The target is a Knr4/Smi1-like domain-containing protein from Streptomycetaceae.

Target sequence: MRERVEAAGAGPCGSEVFGAAGHGWIVEDPLTRDELAELEAQVGVRLPEEYRSFLRHVGAGGAGPAYGLFPVRRVGGRWRWEGDGADLADLSRLAEPFPERGPDAELIDDLLARRPEEEDFDDIEDFDDAFEAWDERWADVMFVPERTAGALVISHLGCAQREWLIVTGAHRGTIWSDCRVDDMDLAPLLDGDGRPVTFARWYTDWLEKAERTALATP

Starting minibinder sequence: MSDEEEVKKKLQRYARIAAKDPILAVKEALILKQKFPEYEELIDAFIRRVEEFFGPIDKEELGV

The two are predicted to dock like this:
Amino acid sequence: MRERVEAAGAGPCGSEVFGAAGHGWIVEDPLTRDELAELEAQVGVRLPEEYRSFLRHVGAGGAGPAYGLFPVRRVGGRWRWEGDGADLADLSRLAEPFPERGPDAELIDDLLARRPEEEDFDDIEDFDDAFEAWDERWADVMFVPERTAGALVISHLGCAQREWLIVTGAHRGTIWSDCRVDDMDLAPLLDGDGRPVTFARWYTDWLEKAERTALATP
Amino acid sequence: MSDEEEVKKKLQRYARIAAKDPILAVKEALILKQKFPEYEELIDAFIRRVEEFFGPIDKEELGV
Repeated sequence: MRERVEAAGAGPCGSEVFGAAGHGWIVEDPLTRDELAELEAQVGVRLPEEYRSFLRHVGAGGAGPAYGLFPVRRVGGRWRWEGDGADLADLSRLAEPFPERGPDAELIDDLLARRPEEEDFDDIEDFDDAFEAWDERWADVMFVPERTAGALVISHLGCAQREWLIVTGAHRGTIWSDCRVDDMDLAPLLDGDGRPVTFARWYTDWLEKAERTALATP
Repeated sequence: MSDEEEVKKKLQRYARIAAKDPILAVKEALILKQKFPEYEELIDAFIRRVEEFFGPIDKEELGV
């Protein structure tokens, strides 16, 4: 897999792959066995097997879906994931099960019905004030720490849209889309047959598409 | 709240606007840049990501 990523990055059209400017086709060195053990001891949970295998044999992050796979690095003696929105994950809750249910649908519908629209305001500053107040309430409902217990942010698509790997609970090893900025709750990525997308499929599906673009004749 | 924290918080909110109205989000970011010119690089990075995701936006038509 590492060799395939490097070959795609060396392709004549590698810069045309979405998000490649973010990761630069760099794949960080794999974790050693001892480093992975230290990471898992720090977070108090065994990571999903496909992701563990990637960390051990492919790399600690870098080139990957969207703007790349968030690297896990030891900084100041502690392991952390680094990337736009990595801090949305509460690592102290990583061993707690990811919730089966999101916020109450009636509450979401009520909040959405009250979302300010710019066209309803004569002055953009009045819209800004109204939207700020609504957005704070939206965040209090949708961005509660308990909603994302047992999960890690591992990639982003820009504009605050992110992808999570579920570590603990019934959905362990699956990838979830986070488009809460677009008035949606977290939702699992599904394949064409309605089956949950796992880490390995998420990465390899990206790589197959990226290879078709990056290795194409200019 | 520091100026940097204020700019970052506003850009996060503008990302929520961009999901439904990327043109308005870019307009808001351009107004923000007039107020905080020292954060031009941060604000321009936001605008580029909006355009990369949603397509190019004619900034001169926004009246900012």

None of these binders has been made or assayed; all structures and binding effects are predictions.

## Mutant 1: I17T/R49K

I17T/R49K is strongly disfavored by the calculation relative to the starting design. Binder Ile17, on helix 1, normally rests against target Phe127 and Phe131, while Arg49, on helix 3, only grazes target Tyr67, His156 and Cys159. The mutant cannot be placed reliably on the target. A small polar threonine may suit the aromatic patch poorly, but the two substitutions are not separated.

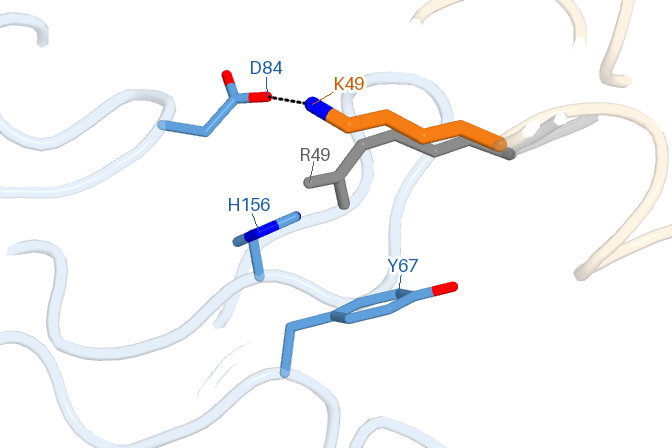
R49K with target Tyr67, Asp84 and His156; close-ups show the old side chain in gray, the new in orange and target residues in blue. Here and below, any dashes link polar atoms that lie close in one sampled model; some don't hold up in repeat predictions, and the text doesn't count them.

## Mutant 2: F53K

The predicted effect of F53K is neutral. On binder helix 3, Phe53 lies against target Leu157 and Gln161. Lysine instead hydrogen-bonds to Gln161 and the Leu157 backbone and touches target Cys159, while binder Arg16 loses a backbone hydrogen bond to target Arg115. The gains and losses appear to cancel, and the starting sequence remains the working design.

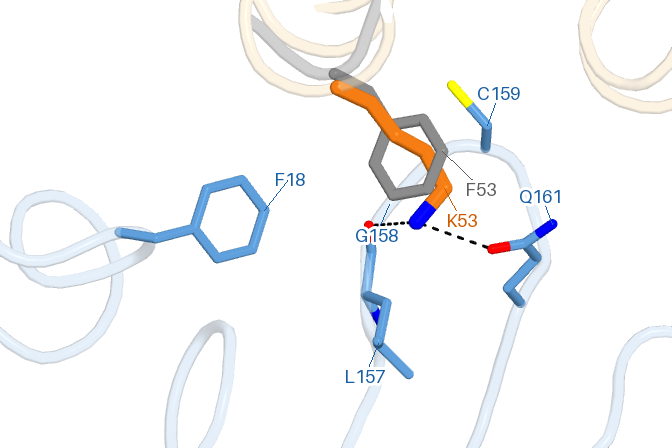
F53K with target Phe18, Leu157, Gly158, Cys159 and Gln161.

## Mutant 3: R16F/L24E

R16F/L24E has a strongly negative predicted effect. In the working design, Arg16 on helix 1 forms a salt bridge with target Asp135, and Leu24 on helix 2 contacts target Glu118 and Phe127. No dependable binding mode emerges for the mutant. Removing a positive charge and adding a negative one, both beside target carboxylates, could each contribute.

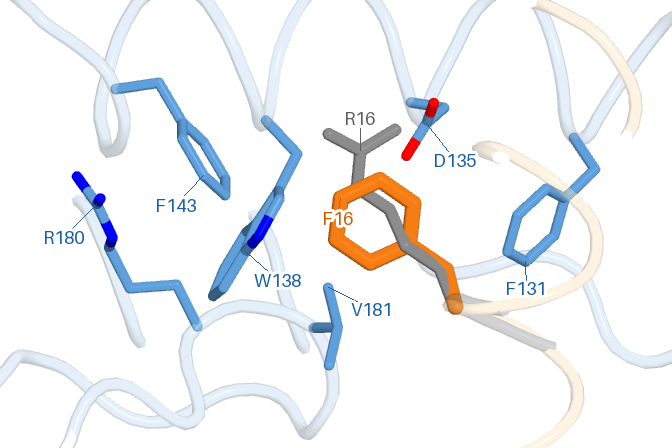
R16F, overlaid on the working design's pose, with target Phe131, Asp135, Trp138 and Val181.

## Mutant 4: E28L

The calculation favors E28L, and this mutant becomes the working design. Binder Glu28, on helix 2, touches target Ile124 but holds its charge close to target Asp128. Leucine packs against both, and Asp128 gains salt bridges with binder Lys10 and Arg13 and a hydrogen bond with binder Tyr14. Removing the repulsion probably lets helix 1 engage this aspartate.

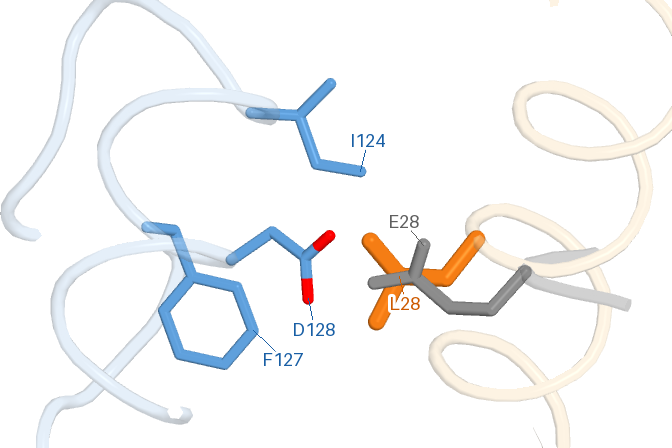
E28L with target Ile124, Phe127 and Asp128.

## Mutant 5: Y14I

For Y14I, the predicted effect is negative. Binder Tyr14, on helix 1, both leans on target Asp128 and hydrogen-bonds to it, whereas isoleucine makes no lasting contact with the target. The loss of reach and of the hydroxyl group is the likely cost.

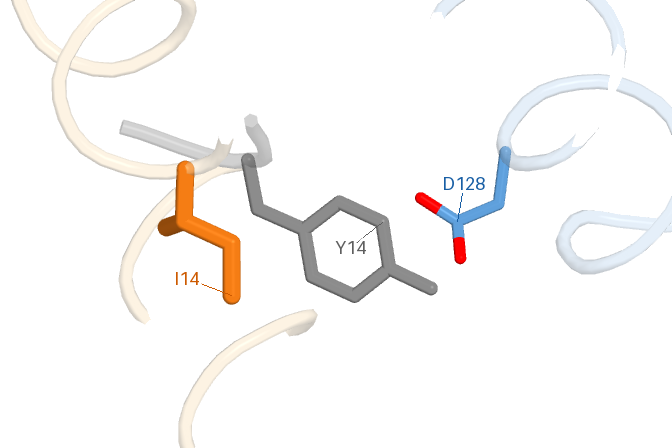
Y14I with target Asp128.

## Mutant 6: R16I/K20Q

R16I/K20Q is disfavored by the calculation. On binder helix 1, Arg16 pairs with target Asp135 and Asp183, and Lys20 also pairs with Asp183. Isoleucine offers nonpolar contact with target Phe131 and Val181, and glutamine hydrogen-bonds to target Arg115 and Asp183. Together, these neutral side chains seem unable to make up for the lost salt bridges.

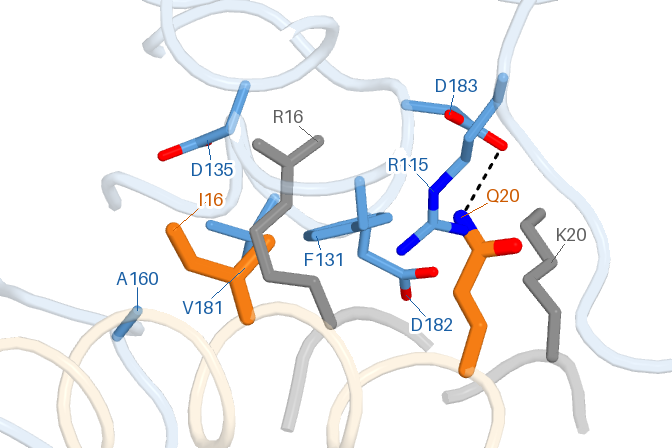
R16I/K20Q with target Arg115, Phe131, Asp135, Val181 and Asp183.

## Mutant 7: K10R/R49E

The predicted effect of K10R/R49E is strongly positive, and both substitutions enter the working design. At binder position 10, on helix 1, arginine keeps the salt bridge to target Asp128. Binder Arg49 has no stable partner, whereas Glu49 hydrogen-bonds to the backbone of target Cys159, despite lying near target Asp84. Binder Lys9 also gains a salt bridge to target Glu132, and binder Glu52 a contact with target Phe18. A carboxylate accepting a backbone hydrogen bond may anchor helix 3, although this mutant alone cannot apportion the gain.

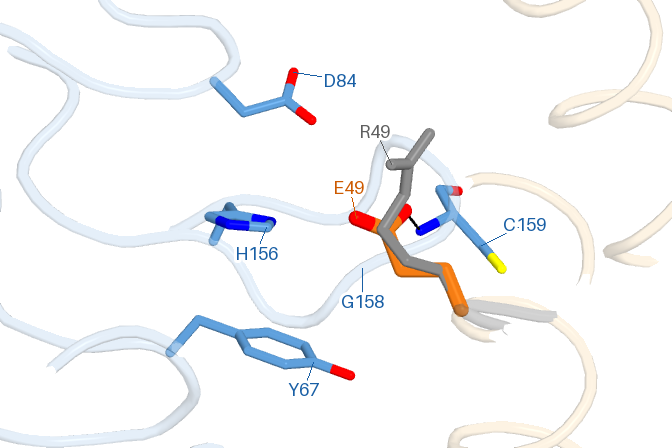
R49E, with the previous binder overlaid on the new pose, beside target Tyr67, Asp84, Gly158 and Cys159.

## Mutant 8: I17L/F53L

I17L/F53L is neither favored nor disfavored by the calculation and is not retained. Binder Leu17 meets target Phe127 and Phe131 as isoleucine does. Binder Leu53 shifts from target Leu157 and Gln161 to Phe18, Gly158 and Cys159, and Cys159 exchanges a contact with binder Phe54 for one with binder Ala18. Both sites appear to accept another hydrophobic shape.

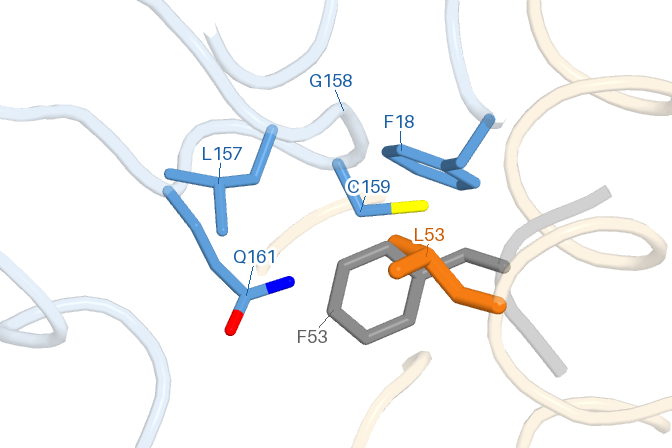
F53L with target Phe18, Leu157, Gly158, Cys159 and Gln161.

## Mutant 9: R16E

The calculation strongly disfavors R16E. Binder Arg16 lies along target Phe131, Trp138 and Val181 and forms a salt bridge with Asp135; with glutamate, the binder's placement becomes uncertain. Reversing the charge probably turns attraction into repulsion, and this single substitution suffices to unsettle the modelled complex.

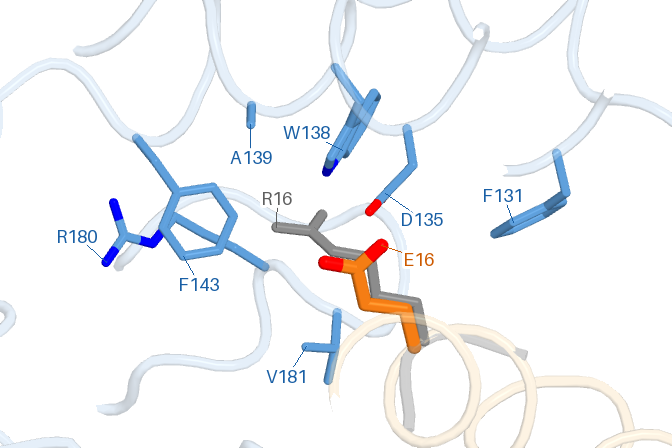
R16E, overlaid on the working design's pose, with target Phe131, Asp135, Trp138 and Val181.

## Mutant 10: K9H

K9H leaves predicted binding about the same and is not adopted. Binder Lys9, on helix 1, forms salt bridges with target Glu132 and Glu136, while histidine merely brushes Glu132. These ion pairs apparently add little, perhaps because water competes well for the charges.

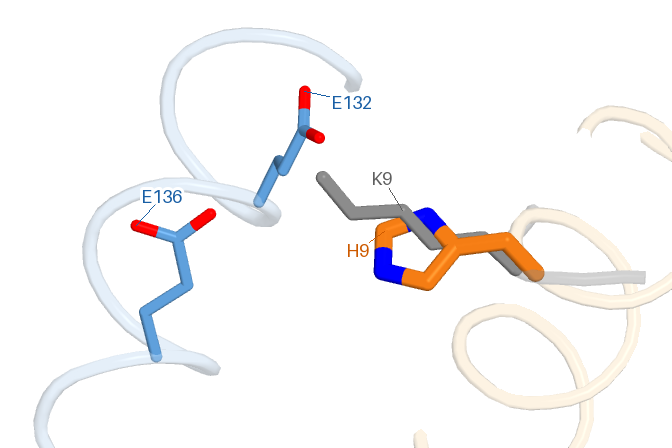
K9H with target Glu132 and Glu136.

## Mutant 11: R13S/Y14T

R13S/Y14T has a negative predicted effect. Binder Arg13, on helix 1, bridges target Asp128 and Glu132; serine touches target Phe131, Glu132 and Asp135 but cannot form ion pairs. Binder Thr14 loses the tyrosine's hold on Asp128. That aspartate is thus deprived of both partners, a plausible cause of the decline.

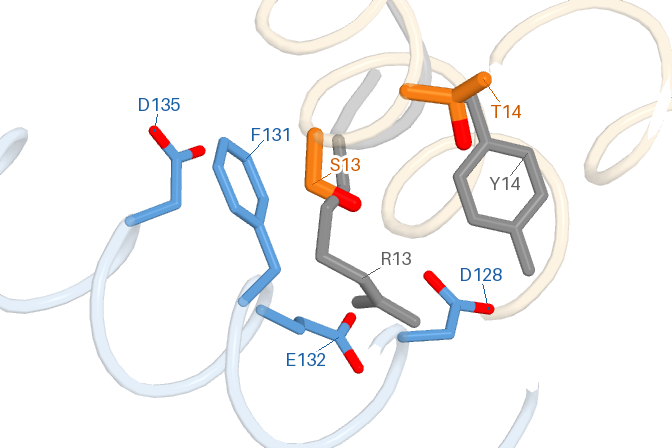
R13S/Y14T with target Asp128, Phe131, Glu132 and Asp135.

## Mutant 12: L28A

L28A is disfavored by the calculation. Binder Leu28 fits against target Ile124 and Asp128, whereas alanine scarcely reaches Ile124. A new salt bridge between binder Arg10 and target Glu125 does not compensate. Since alanine is also uncharged, leucine's value seems to include its nonpolar bulk.

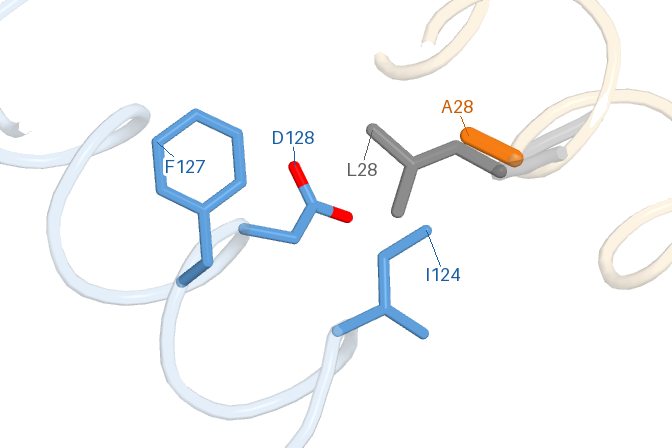
L28A with target Ile124, Phe127 and Asp128.

## Mutant 13: R13D

With R13D, the predicted effect is strongly negative. Binder Asp13 still touches target Phe131 and Glu132, but loses arginine's salt bridges and sits near the carboxylates of target Glu132 and Asp135. Binder Lys9 also loses its pairing with Glu132. Repulsion added to lost attraction may explain why this mutant fares worse than the one carrying Ser13.

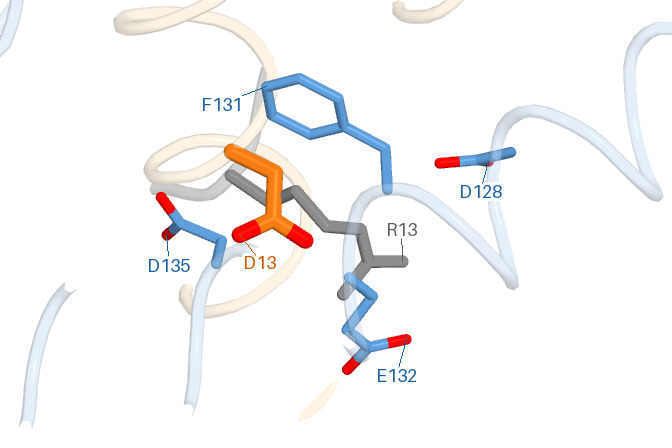
R13D with target Asp128, Phe131, Glu132 and Asp135.

## Mutant 14: A15Y

A15Y has a positive predicted effect and joins the working design. Binder Ala15, on helix 1, contacts only target Cys159, while tyrosine extends to Ala160 as well. Binder Glu49 and Phe53 also gain packing against Cys159, and Phe53 against target Gly158. The larger ring probably helps the binder cover this target loop more completely.

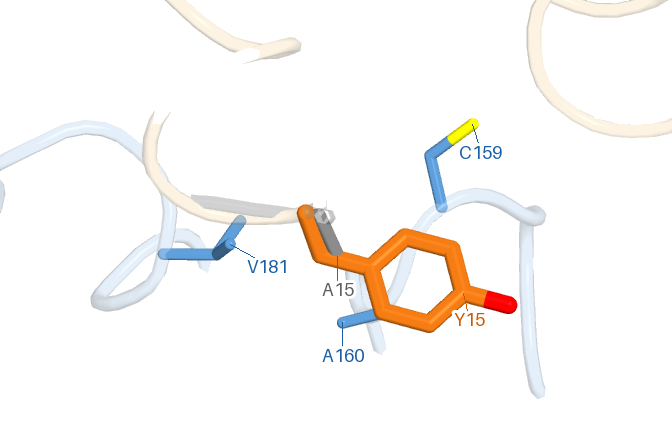
A15Y with target Cys159, Ala160 and Val181.

## Mutant 15: I17V

The calculation is essentially indifferent to I17V, so isoleucine stays. Binder Val17 keeps the contact with target Phe131 but no longer reaches Phe127. Elsewhere, binder Lys20 gains contact with target Arg115, and binder Arg16 loses packing against target Asp135. A slightly smaller nonpolar side chain appears sufficient at position 17.

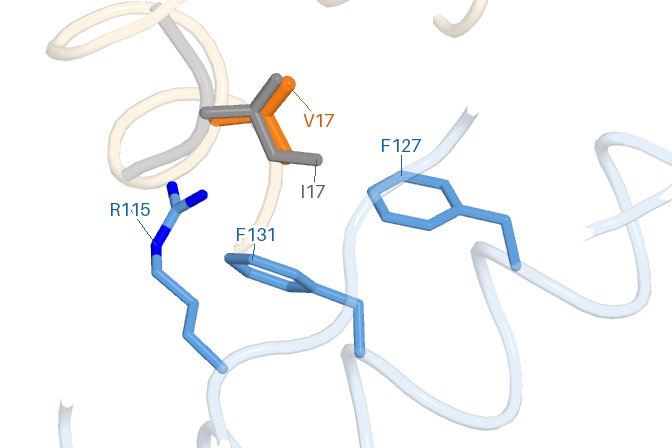
I17V with target Arg115, Phe127 and Phe131.

## Mutant 16: R13N/E49T

R13N/E49T is strongly disfavored by the calculation. Binder Asn13 gives up the salt bridges to target Asp128 and Glu132 and instead skims target Asp182 and Asp183, suggesting that the binder has shifted. Binder Thr49 loses the hydrogen bond to target Cys159, and binder Arg16, Lys20 and Glu52 also shed contacts. Weakening helices 1 and 3 together may account for the size of the effect.

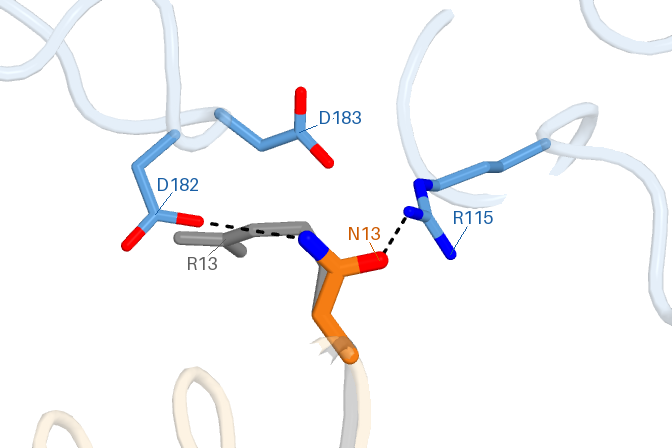
R13N, with the previous binder overlaid on the new pose, beside target Arg115, Asp182 and Asp183.

## Mutant 17: R13K/R16P

The predicted effect of R13K/R16P is negative. Binder Lys13 keeps the charge and touches target Glu132 and Asp135, yet does not reproduce arginine's salt bridges. Binder Pro16 contacts target Phe131 and makes a backbone hydrogen bond to target Arg115, but the ion pairs with Asp135 and Asp183 disappear. Proline may also strain helix 1; the share due to each substitution is unresolved.

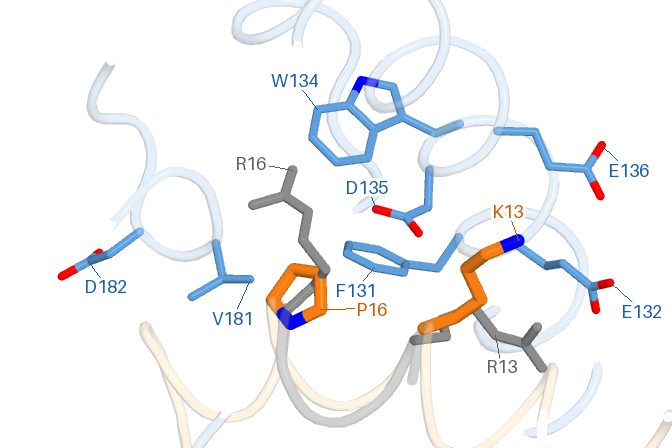
R13K/R16P with target Phe131, Glu132, Trp134, Asp135 and Val181.

## Mutant 18: R10K

R10K has no appreciable predicted effect, and arginine is kept. Either side chain at binder position 10 forms the salt bridge with target Asp128. This reversal suggests that R49E supplies most of the gain in mutant 7, although the background now includes Tyr15.

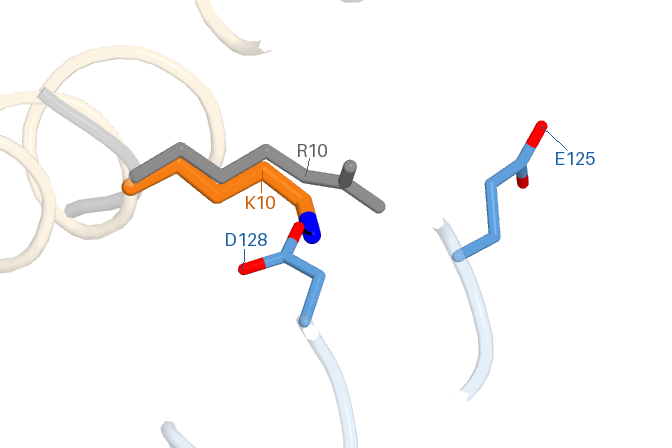
R10K with target Glu125 and Asp128.

## Final design and target preferences

The best design overall is mutant 14, which carries K10R/A15Y/E28L/R49E. The calculation strongly favors it over the start and models its interface with confidence.

Final sequence: MSDEEEVKKRLQRYYRIAAKDPILAVKLALILKQKFPEYEELIDAFIREVEEFFGPIDKEELGV

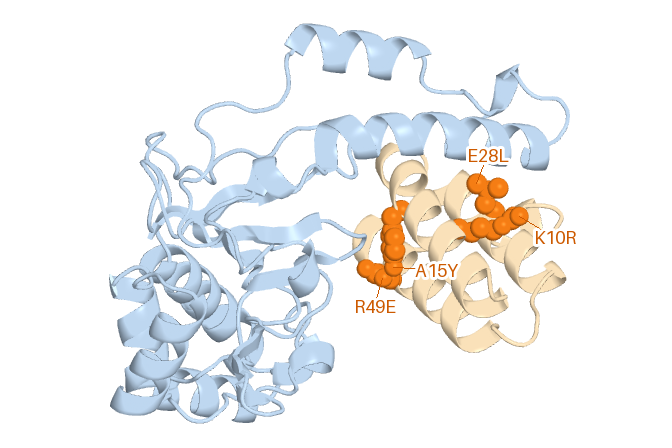
The final complex, with the target in pale blue, the binder in pale orange and the K10R/A15Y/E28L/R49E side chains as orange spheres.

The predictions favor a positively charged helix 1 facing the target's acidic surface. Binder Arg13 pairs with target Asp128 and Glu132, and binder Arg16 with target Asp135 and Asp183, while both lie against target Phe131. Binder Tyr14 adds a hydrogen bond to Asp128. Position 10 accepts lysine or arginine, and position 9 tolerates histidine.

Nonpolar contacts complete the modelled interface. Binder position 28 prefers leucine against target Ile124, and position 17 accepts isoleucine, valine or, in a double mutant, leucine against target Phe131. Around target Cys159, the predictions favor a bulky tyrosine at binder position 15 and a hydrogen-bond-accepting glutamate at 49, while position 53 is permissive.

The predictions argue against acidic residues at binder positions 13, 16 and 28, and against shortening Tyr14 or Leu28. Threonine at 17 and glutamate at 24 are also suspect, though each appears only alongside another substitution. Charge is best matched locally: even against this acidic target, glutamate is favored where it can engage the backbone.